# Shaping a minibinder against small ubiquitin-related modifier

Our target is small ubiquitin-related modifier, or SUMO.

Target sequence: MSDTETKPSSQDGGDKKDGEYIKLKVIGQDSSEIHFKVKMTTHLKKLKESYSQRQGVPASTLRFLFEGQRIADNQTPKELGMEDEDVIEVYQEQTGGFWNH

Starting binder sequence: PEIEEIKVEEEDEDGYVTLRFVYDGGDIYEIVRVPRRMLALILYLFRKGKPKELYALLRRLQQ

This is the structural model for those sequences.
Amino acid sequence: MSDTETKPSSQDGGDKKDGEYIKLKVIGQDSSEIHFKVKMTTHLKKLKESYSQRQGVPASTLRFLFEGQRIADNQTPKELGMEDEDVIEVYQEQTGGFWNH
Amino acid sequence: PEIEEIKVEEEDEDGYVTLRFVYDGGDIYEIVRVPRRMLALILYLFRKGKPKELYALLRRLQQ
Repeated sequence: MSDTETKPSSQDGGDKKDGEYIKLKVIGQDSSEIHFKVKMTTHLKKLKESYSQRQGVPASTLRFLFEGQRIADNQTPKELGMEDEDVIEVYQEQTGGFWNH
Repeated sequence: PEIEEIKVEEEDEDGYVTLRFVYDGGDIYEIVRVPRRMLALILYLFRKGKPKELYALLRRLQQ
């Protein structure tokens, strides 16, 4: 408990680096690494769509994780405490349909 | 979203160039390093409105 109360350093960590954009590294299961620059207030749906189009697959077939947590379309880097050079991991979306085959 | 603009940002010493691929509205863009010799083809495919071919080229280059 006391080890977490010193200071939440991630509260606004994105605005001190470049003012408006941070670089996020999007890493796929094929070890591909695609670098995006996004504003701290950009809804990450745009990143998901751009990545999916770049890779030639529908965005609905992918899930995007930050620090092991799924990124929702309306979340922003600021809300998630993302900083420059942070990593987003991409996996195949696993619904019940995938395992039924 | 479509690529709206491709800007050439800088060349590095290894014969690569860094490109900025600007997407819808400019709220997001991609940084891509490509061999300088491929720049003309990349720009050609963009200007001809051939995004499938452009993305396929980019995927080959990242391997």

Every structure and binding effect that follows is a computer prediction rather than a measurement.

## The binder's strand beside target Thr42

The first trial swaps binder Asp27 to Glu. Think of it as a predicted upgrade to binding. Position 27 sits on the binder's third strand, where Asp forms a salt bridge with target Lys39 and a backbone hydrogen bond with target Thr42. Glu, one methylene longer, gives up the bridge but keeps the backbone bond, adds a hydrogen bond to Thr42 and rests against it. That closer fit seems to outweigh the lost charge pair. Glu27 joins the running best.

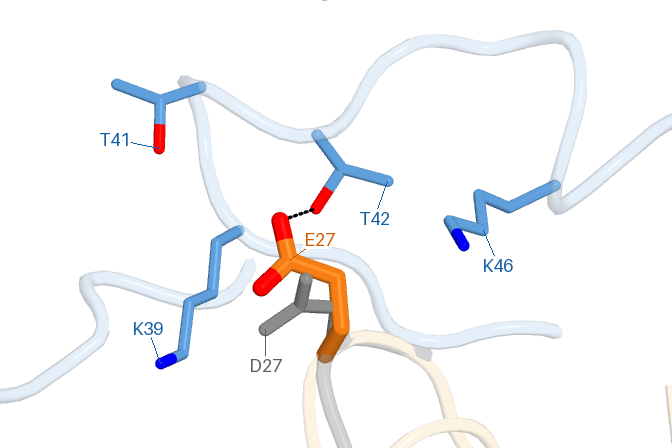
Binder Asp27 to Glu near target Lys39 and Thr42, with the old side chain gray, the new one orange and target residues blue. These views use one predicted model apiece and draw its polar contacts as dashes; the text counts only contacts that most of the models share.

## The binder's helix and neighboring strand

Now take binder Tyr55 to Leu, on the second helix. By the model's reckoning, this variant is a weaker binder than the running best. Both side chains lie against target Gln53 and Arg54, so the contacts alone don't explain the loss. Perhaps a broad aromatic ring covers those long side chains better than branched Leu. We keep Tyr.

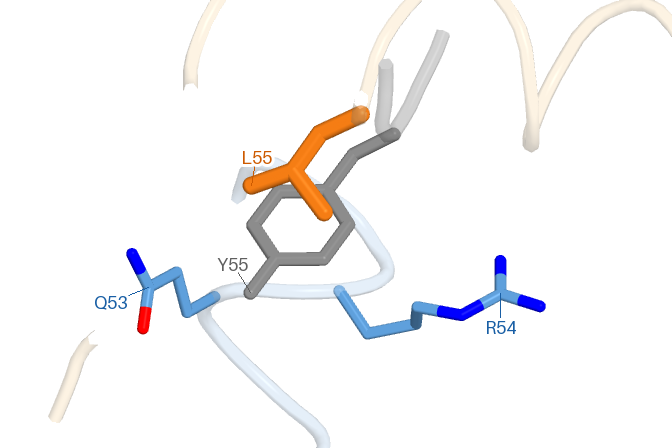
Binder Tyr55 to Leu beside target Gln53 and Arg54.

One helical turn along, we swap binder Arg59 to Glu. The computed verdict is greatly reduced binding. Arg leans on target Gln55, while the shorter Glu only grazes it. Lost reach is a plausible cause, although the charge reverses too, and we can't separate those effects. Arg stays.

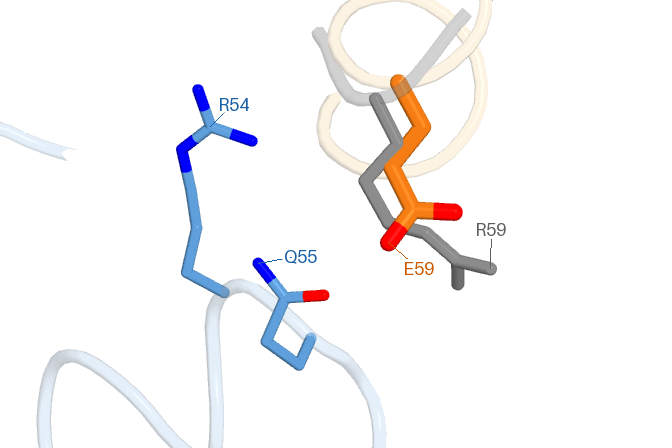
Binder Arg59 to Glu beside target Arg54 and Gln55.

Next come binder Pro1 to Ile, Ile28 to Phe and Leu58 to Pro. Once these are made, binding is expected to decrease relative to the running best. Ile1 keeps Pro's contact with target Glu49 and adds Lys46, Ser50 and a backbone hydrogen bond to Gln53. Phe28 occupies the same target patch as Ile, formed by Phe36, Val38, Lys46 and Leu47, and also reaches Ser50. Pro58, however, loses Leu's contact with target Arg54. Proline tends to disrupt helices, making it a suspect, but no swap is isolated. We keep none.

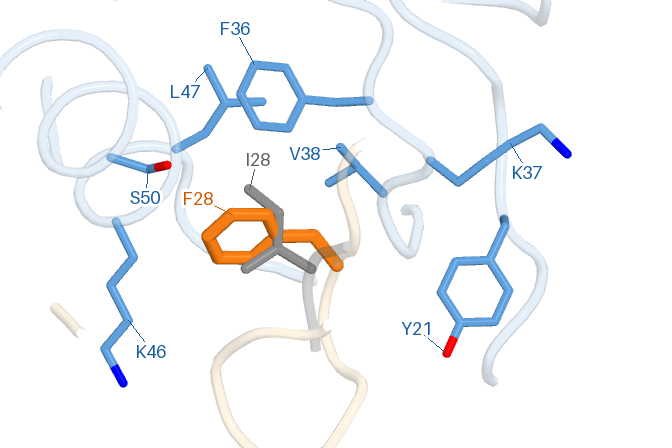
Binder Ile28 to Phe among target Phe36, Val38, Lys46, Leu47 and Ser50.

Here we examine binder Tyr29 to Glu, Leu58 to Phe and Arg59 to Trp. Predicted binding is sharply diminished. Glu29 preserves the backbone pairing with target Lys37 and the contact with target Tyr21, but no longer lies against Lys37. On the helix, Phe58 and Trp59 merely skim the target where Leu and Arg sat against its Arg54 and Gln55. Larger rings apparently don't guarantee a closer fit, though we can't apportion the blame. The running best stands.

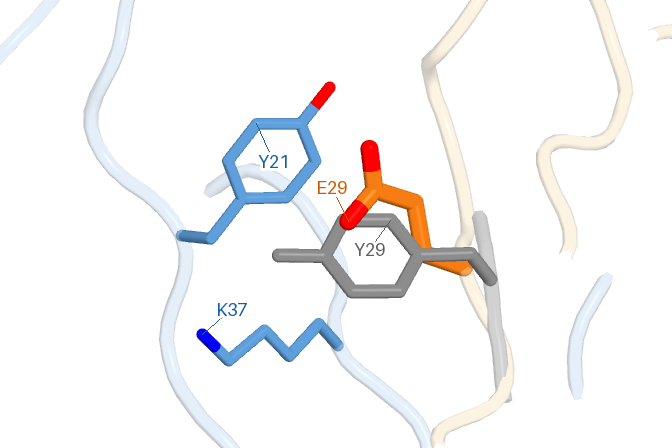
Binder Tyr29 to Glu beside target Tyr21 and Lys37.

## Around target Lys37 and Lys39

This trial combines binder Asp14 to Glu, Glu27 to Asp and Leu58 to Val. Think of the set as a downgrade to modelled binding. Loop position 14 has no lasting target contact either way. Asp27 makes salt bridges with target Lys39 and Lys46 and pairs with the Lys39 backbone, but retains only its backbone bond to Thr42. Val58 draws back from target Arg54, and binder Arg59 loses target Gln55. As in the first trial, extra salt bridges need not mean a better design. We stay with the running best.

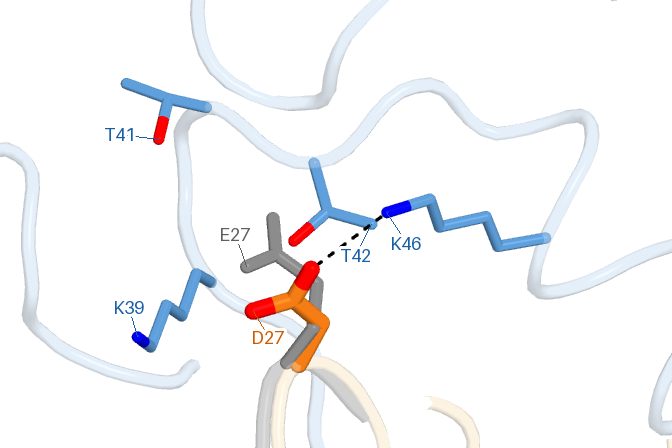
Binder Glu27 to Asp near target Lys39, Thr42 and Lys46.

On the second strand, we swap binder Arg20 to Glu. By the model's reckoning, this is a stronger binder than the running best. Arg has no steady partner on the target, whereas Glu forms a salt bridge with target Lys37. The likely benefit comes from placing a negative charge near that lysine without sacrificing an existing contact. We carry Glu20 forward alongside Glu27.

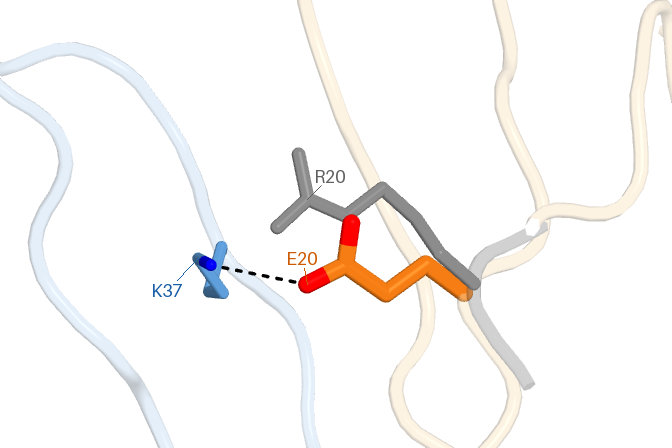
Binder Arg20 to Glu beside target Lys37.

## Around target Gln53 and Arg54

Now consider binder Leu58 to Val alone. The predicted verdict is reduced binding. Leu rests against target Arg54, but Val scarcely reaches it, and binder Arg59 now sits close to that same positive charge. Val is shorter and branches next to the backbone, which suits helices less well, so it may alter how this helix sits. Leu stays.

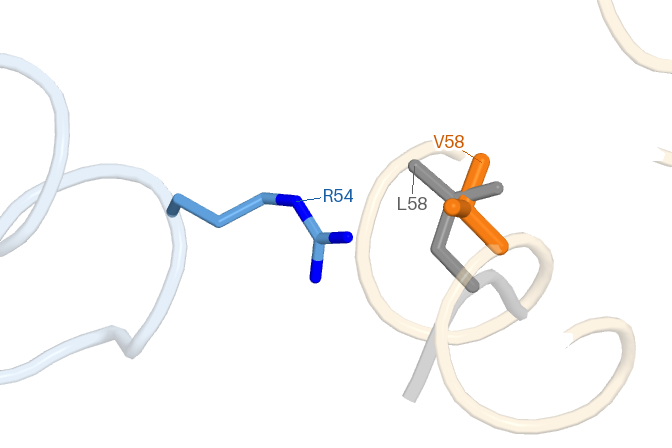
Binder Leu58 to Val beside target Arg54.

Next we combine binder Tyr29 to Phe, Ile31 to Gln and Tyr55 to His. With these in place, binding is expected to fall below the running best. Phe29 lies against target Tyr21 and now Lys37, while Gln31 loses Ile's contact with Lys37. Both keep their backbone pairing. His55 hydrogen-bonds to target Gln53 but lets go of Arg54. Uncovering that arginine may matter, although the trial doesn't isolate it. We drop the set.

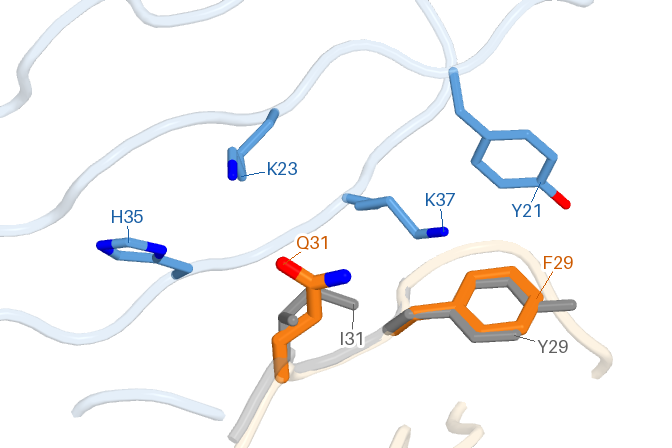
Binder Tyr29 to Phe and Ile31 to Gln near target Tyr21, His35 and Lys37.

Here we examine binder Leu58 to Ser. Computed binding is greatly diminished. Small, polar Ser loses the contact with target Arg54 and finds no replacement. The loss is larger than with Val, suggesting that nonpolar bulk matters here, whether for meeting the target or supporting the binder's own helix. We again keep Leu.

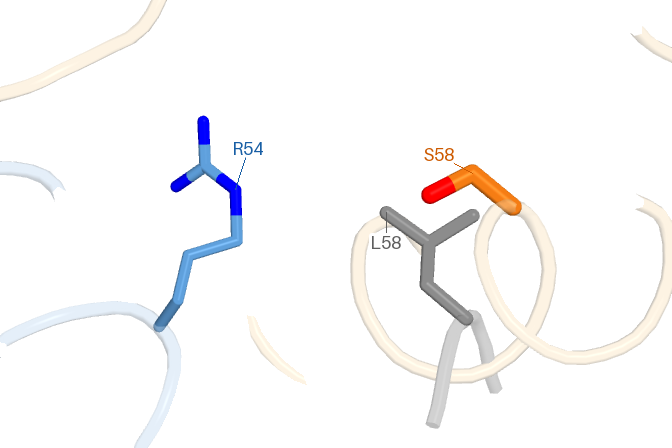
Binder Leu58 to Ser beside target Arg54.

Now take binder Pro1 to Thr, Tyr55 to Trp and Gln62 to Trp. Think of these as a large predicted downgrade to binding. Thr1 exchanges contact with target Glu49 for a backbone hydrogen bond to Gln53. Trp55 still covers target Gln53 and Arg54, and Trp62 leans on Arg54 where Gln made a hydrogen bond. The bulky rings may crowd this region, but the contacts don't clearly account for so large a loss. Nothing carries forward.

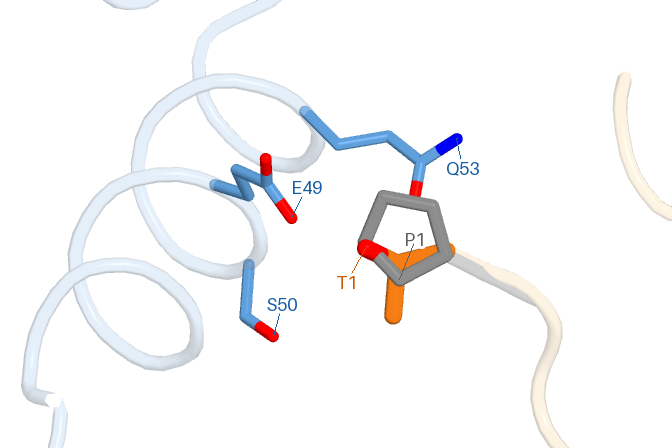
Binder Pro1 to Thr near target Glu49, Ser50 and Gln53.

In the binder's opening loop, we swap Glu2 to Ser. By the model's reckoning, this is about as good a binder as the running best. Glu has no settled target contact, and Ser only brushes target Gln53. Binder Pro1 picks up target Ser50, with no evident benefit. Position 2 seems peripheral, and Glu stays.

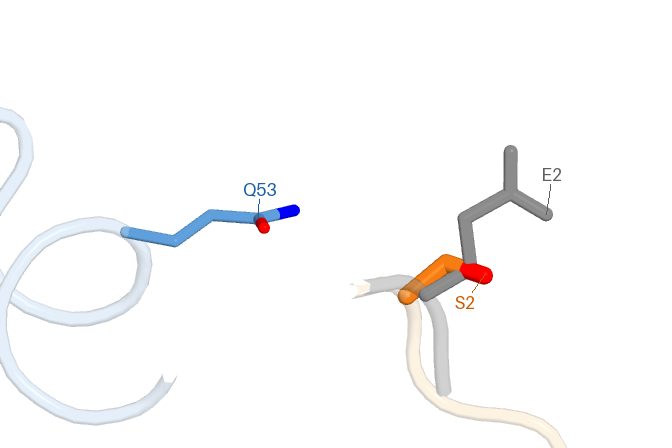
Binder Glu2 to Ser beside target Gln53.

## Between target Phe36 and Arg54

This trial brings binder Ile28 to Val, Glu30 to Leu and Gln62 to Asn. The modelled verdict is improved binding. Val28 keeps target Phe36, Val38 and Lys46 but loses Leu47. Leu30 keeps target Phe36 and Arg54, giving up Ile34 and the salt bridge to Arg54. Asn62 loses Gln's hydrogen bond to that arginine.

Elsewhere, binder Pro1, Tyr29 and Ile31 gain contact with target Ser50, Lys37 and His35, respectively. Binder Asp24 loses its salt bridge to target Lys46, and binder Leu58 eases off Arg54. Why an improvement? One possibility is that Leu is cheaper to bury beside Phe36 than a carboxylate, which must shed water. No single swap earns the credit, and all three join the running best.

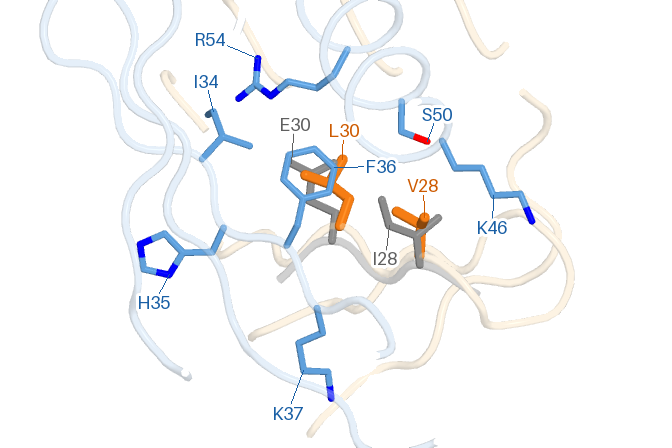
Binder Ile28 to Val and Glu30 to Leu near target Ile34, Phe36, Lys46 and Arg54.

Next come binder Glu9 to Ile, Leu30 to Asp and Leu58 to Val. Once these are included, binding is expected to drop far below the running best. Position 9, on the first strand, stays out of the interface. Asp30 keeps Leu's partners and restores a salt bridge to target Arg54, Val58 now rests against that arginine, and binder Ile31 reaches target Lys23. Those gains don't explain a loss. Charge beside target Phe36 may be costly, but Val58 is already unfavorable alone. We keep the running best.

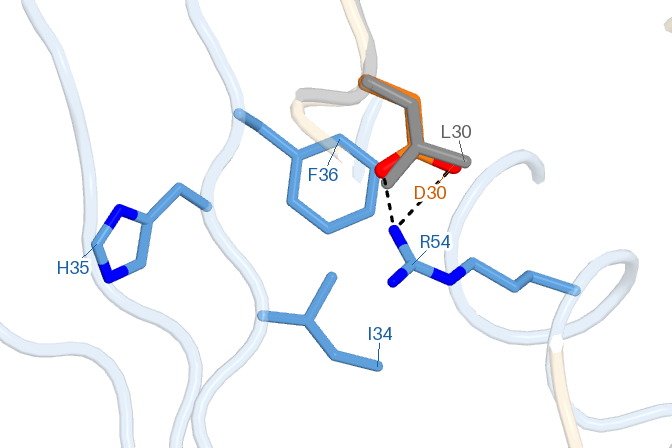
Binder Leu30 to Asp near target Ile34, Phe36 and Arg54.

## Along the target's helix and strand edge

Here we examine binder Tyr55 to Thr. Predicted binding is diminished. Thr still meets target Arg54 but loses Gln53. Binder Arg59 also slips off target Gln55, while binder Glu27 gains a salt bridge with target Lys39. Together with the Leu55 result, this suggests that the position benefits from Tyr's broad ring. Tyr stays.

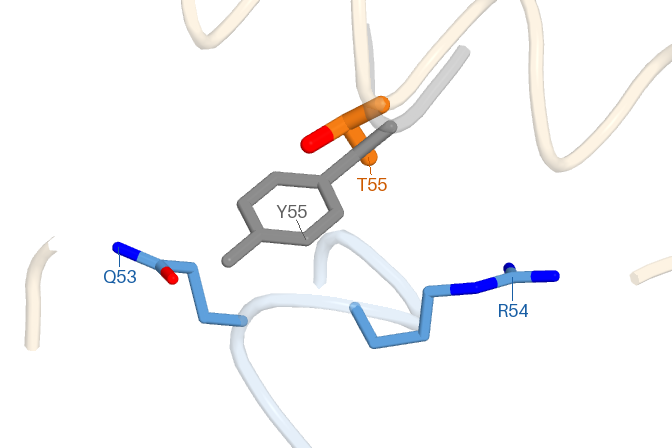
Binder Tyr55 to Thr beside target Gln53 and Arg54.

Now combine binder Glu27 to Tyr, Tyr29 to Leu and Tyr55 to Gln. Think of this as a downgrade to computed binding. Tyr27 lies against target Lys39 and Thr42 and pairs with the Lys39 backbone, but forfeits the hydrogen bonds to Thr42. Leu29 preserves Tyr's contacts. Gln55, like His earlier, bonds to target Gln53 and leaves Arg54. Binder Tyr23 and Leu58 gain contacts with those respective residues, while binder Pro1 loses target Ser50. Several changes could contribute, and we keep none.

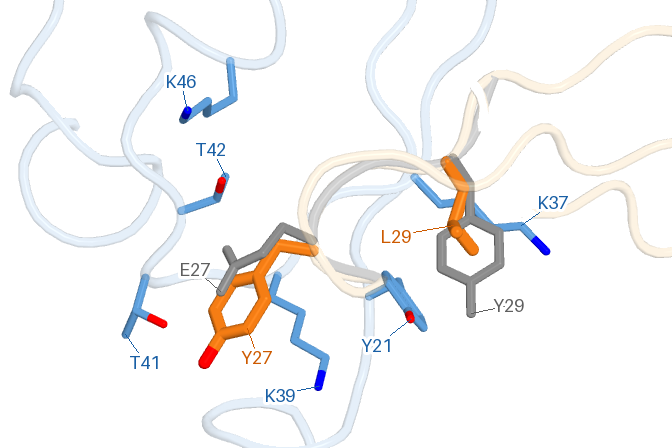
Binder Glu27 to Tyr and Tyr29 to Leu near target Tyr21, Lys37, Lys39 and Thr42.

We turn to binder Tyr23 to Ser, Gly26 to Phe and Leu58 to Trp. By the model's reckoning, this is a much weaker binder than the running best. Position 23 only grazes target Ser50 either way, Phe26 keeps the backbone hydrogen bond to target Tyr21, and Trp58 settles against target Ile34 and Arg54. Yet binder Pro1 and Glu27 lose their backbone bonds to target Gln53 and Thr42, respectively. Replacing a flexible loop glycine or reshuffling bulky side chains may distort the binder. The running best stands.

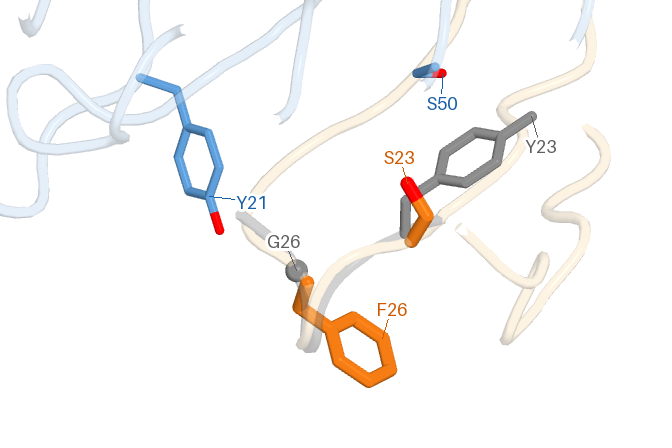
Binder Gly26 to Phe and Tyr23 to Ser near target Tyr21 and Ser50.

## The whole interface

The overall best design carries Arg20 to Glu, Asp27 to Glu, Ile28 to Val, Glu30 to Leu and Gln62 to Asn. It is predicted to bind far better than the start, with a confidently modelled interface.

Final binder sequence: PEIEEIKVEEEDEDGYVTLEFVYDGGEVYLIVRVPRRMLALILYLFRKGKPKELYALLRRLNQ

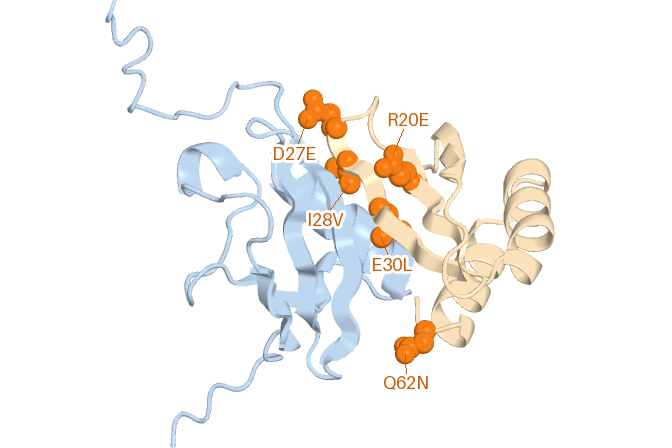
The final complex, with the target pale blue, the binder pale orange and side chains that differ from the start as orange spheres.

So what does SUMO want? The predictions favor a binder strand whose positions 29 and 31 pair with the backbone of target Lys37 and His35. They favor modest nonpolar side chains at binder 28 and 30, facing target Phe36, although Val and Leu are supported only as a set with Asn62. The clearest individual gains are binder Glu27, hydrogen-bonding to target Thr42, and binder Glu20, pairing with target Lys37.

On the binder's helix, the predictions favor Tyr55 across target Gln53 and Arg54, nonpolar, helix-friendly Leu at 58, and long Arg59 reaching target Gln55. They argue against shrinking binder 55 or 58 and against Glu at 59. Less directly, the combined swaps caution against proline or extra aromatic bulk in that helix, and against choosing a salt bridge over a side chain that fits its surroundings.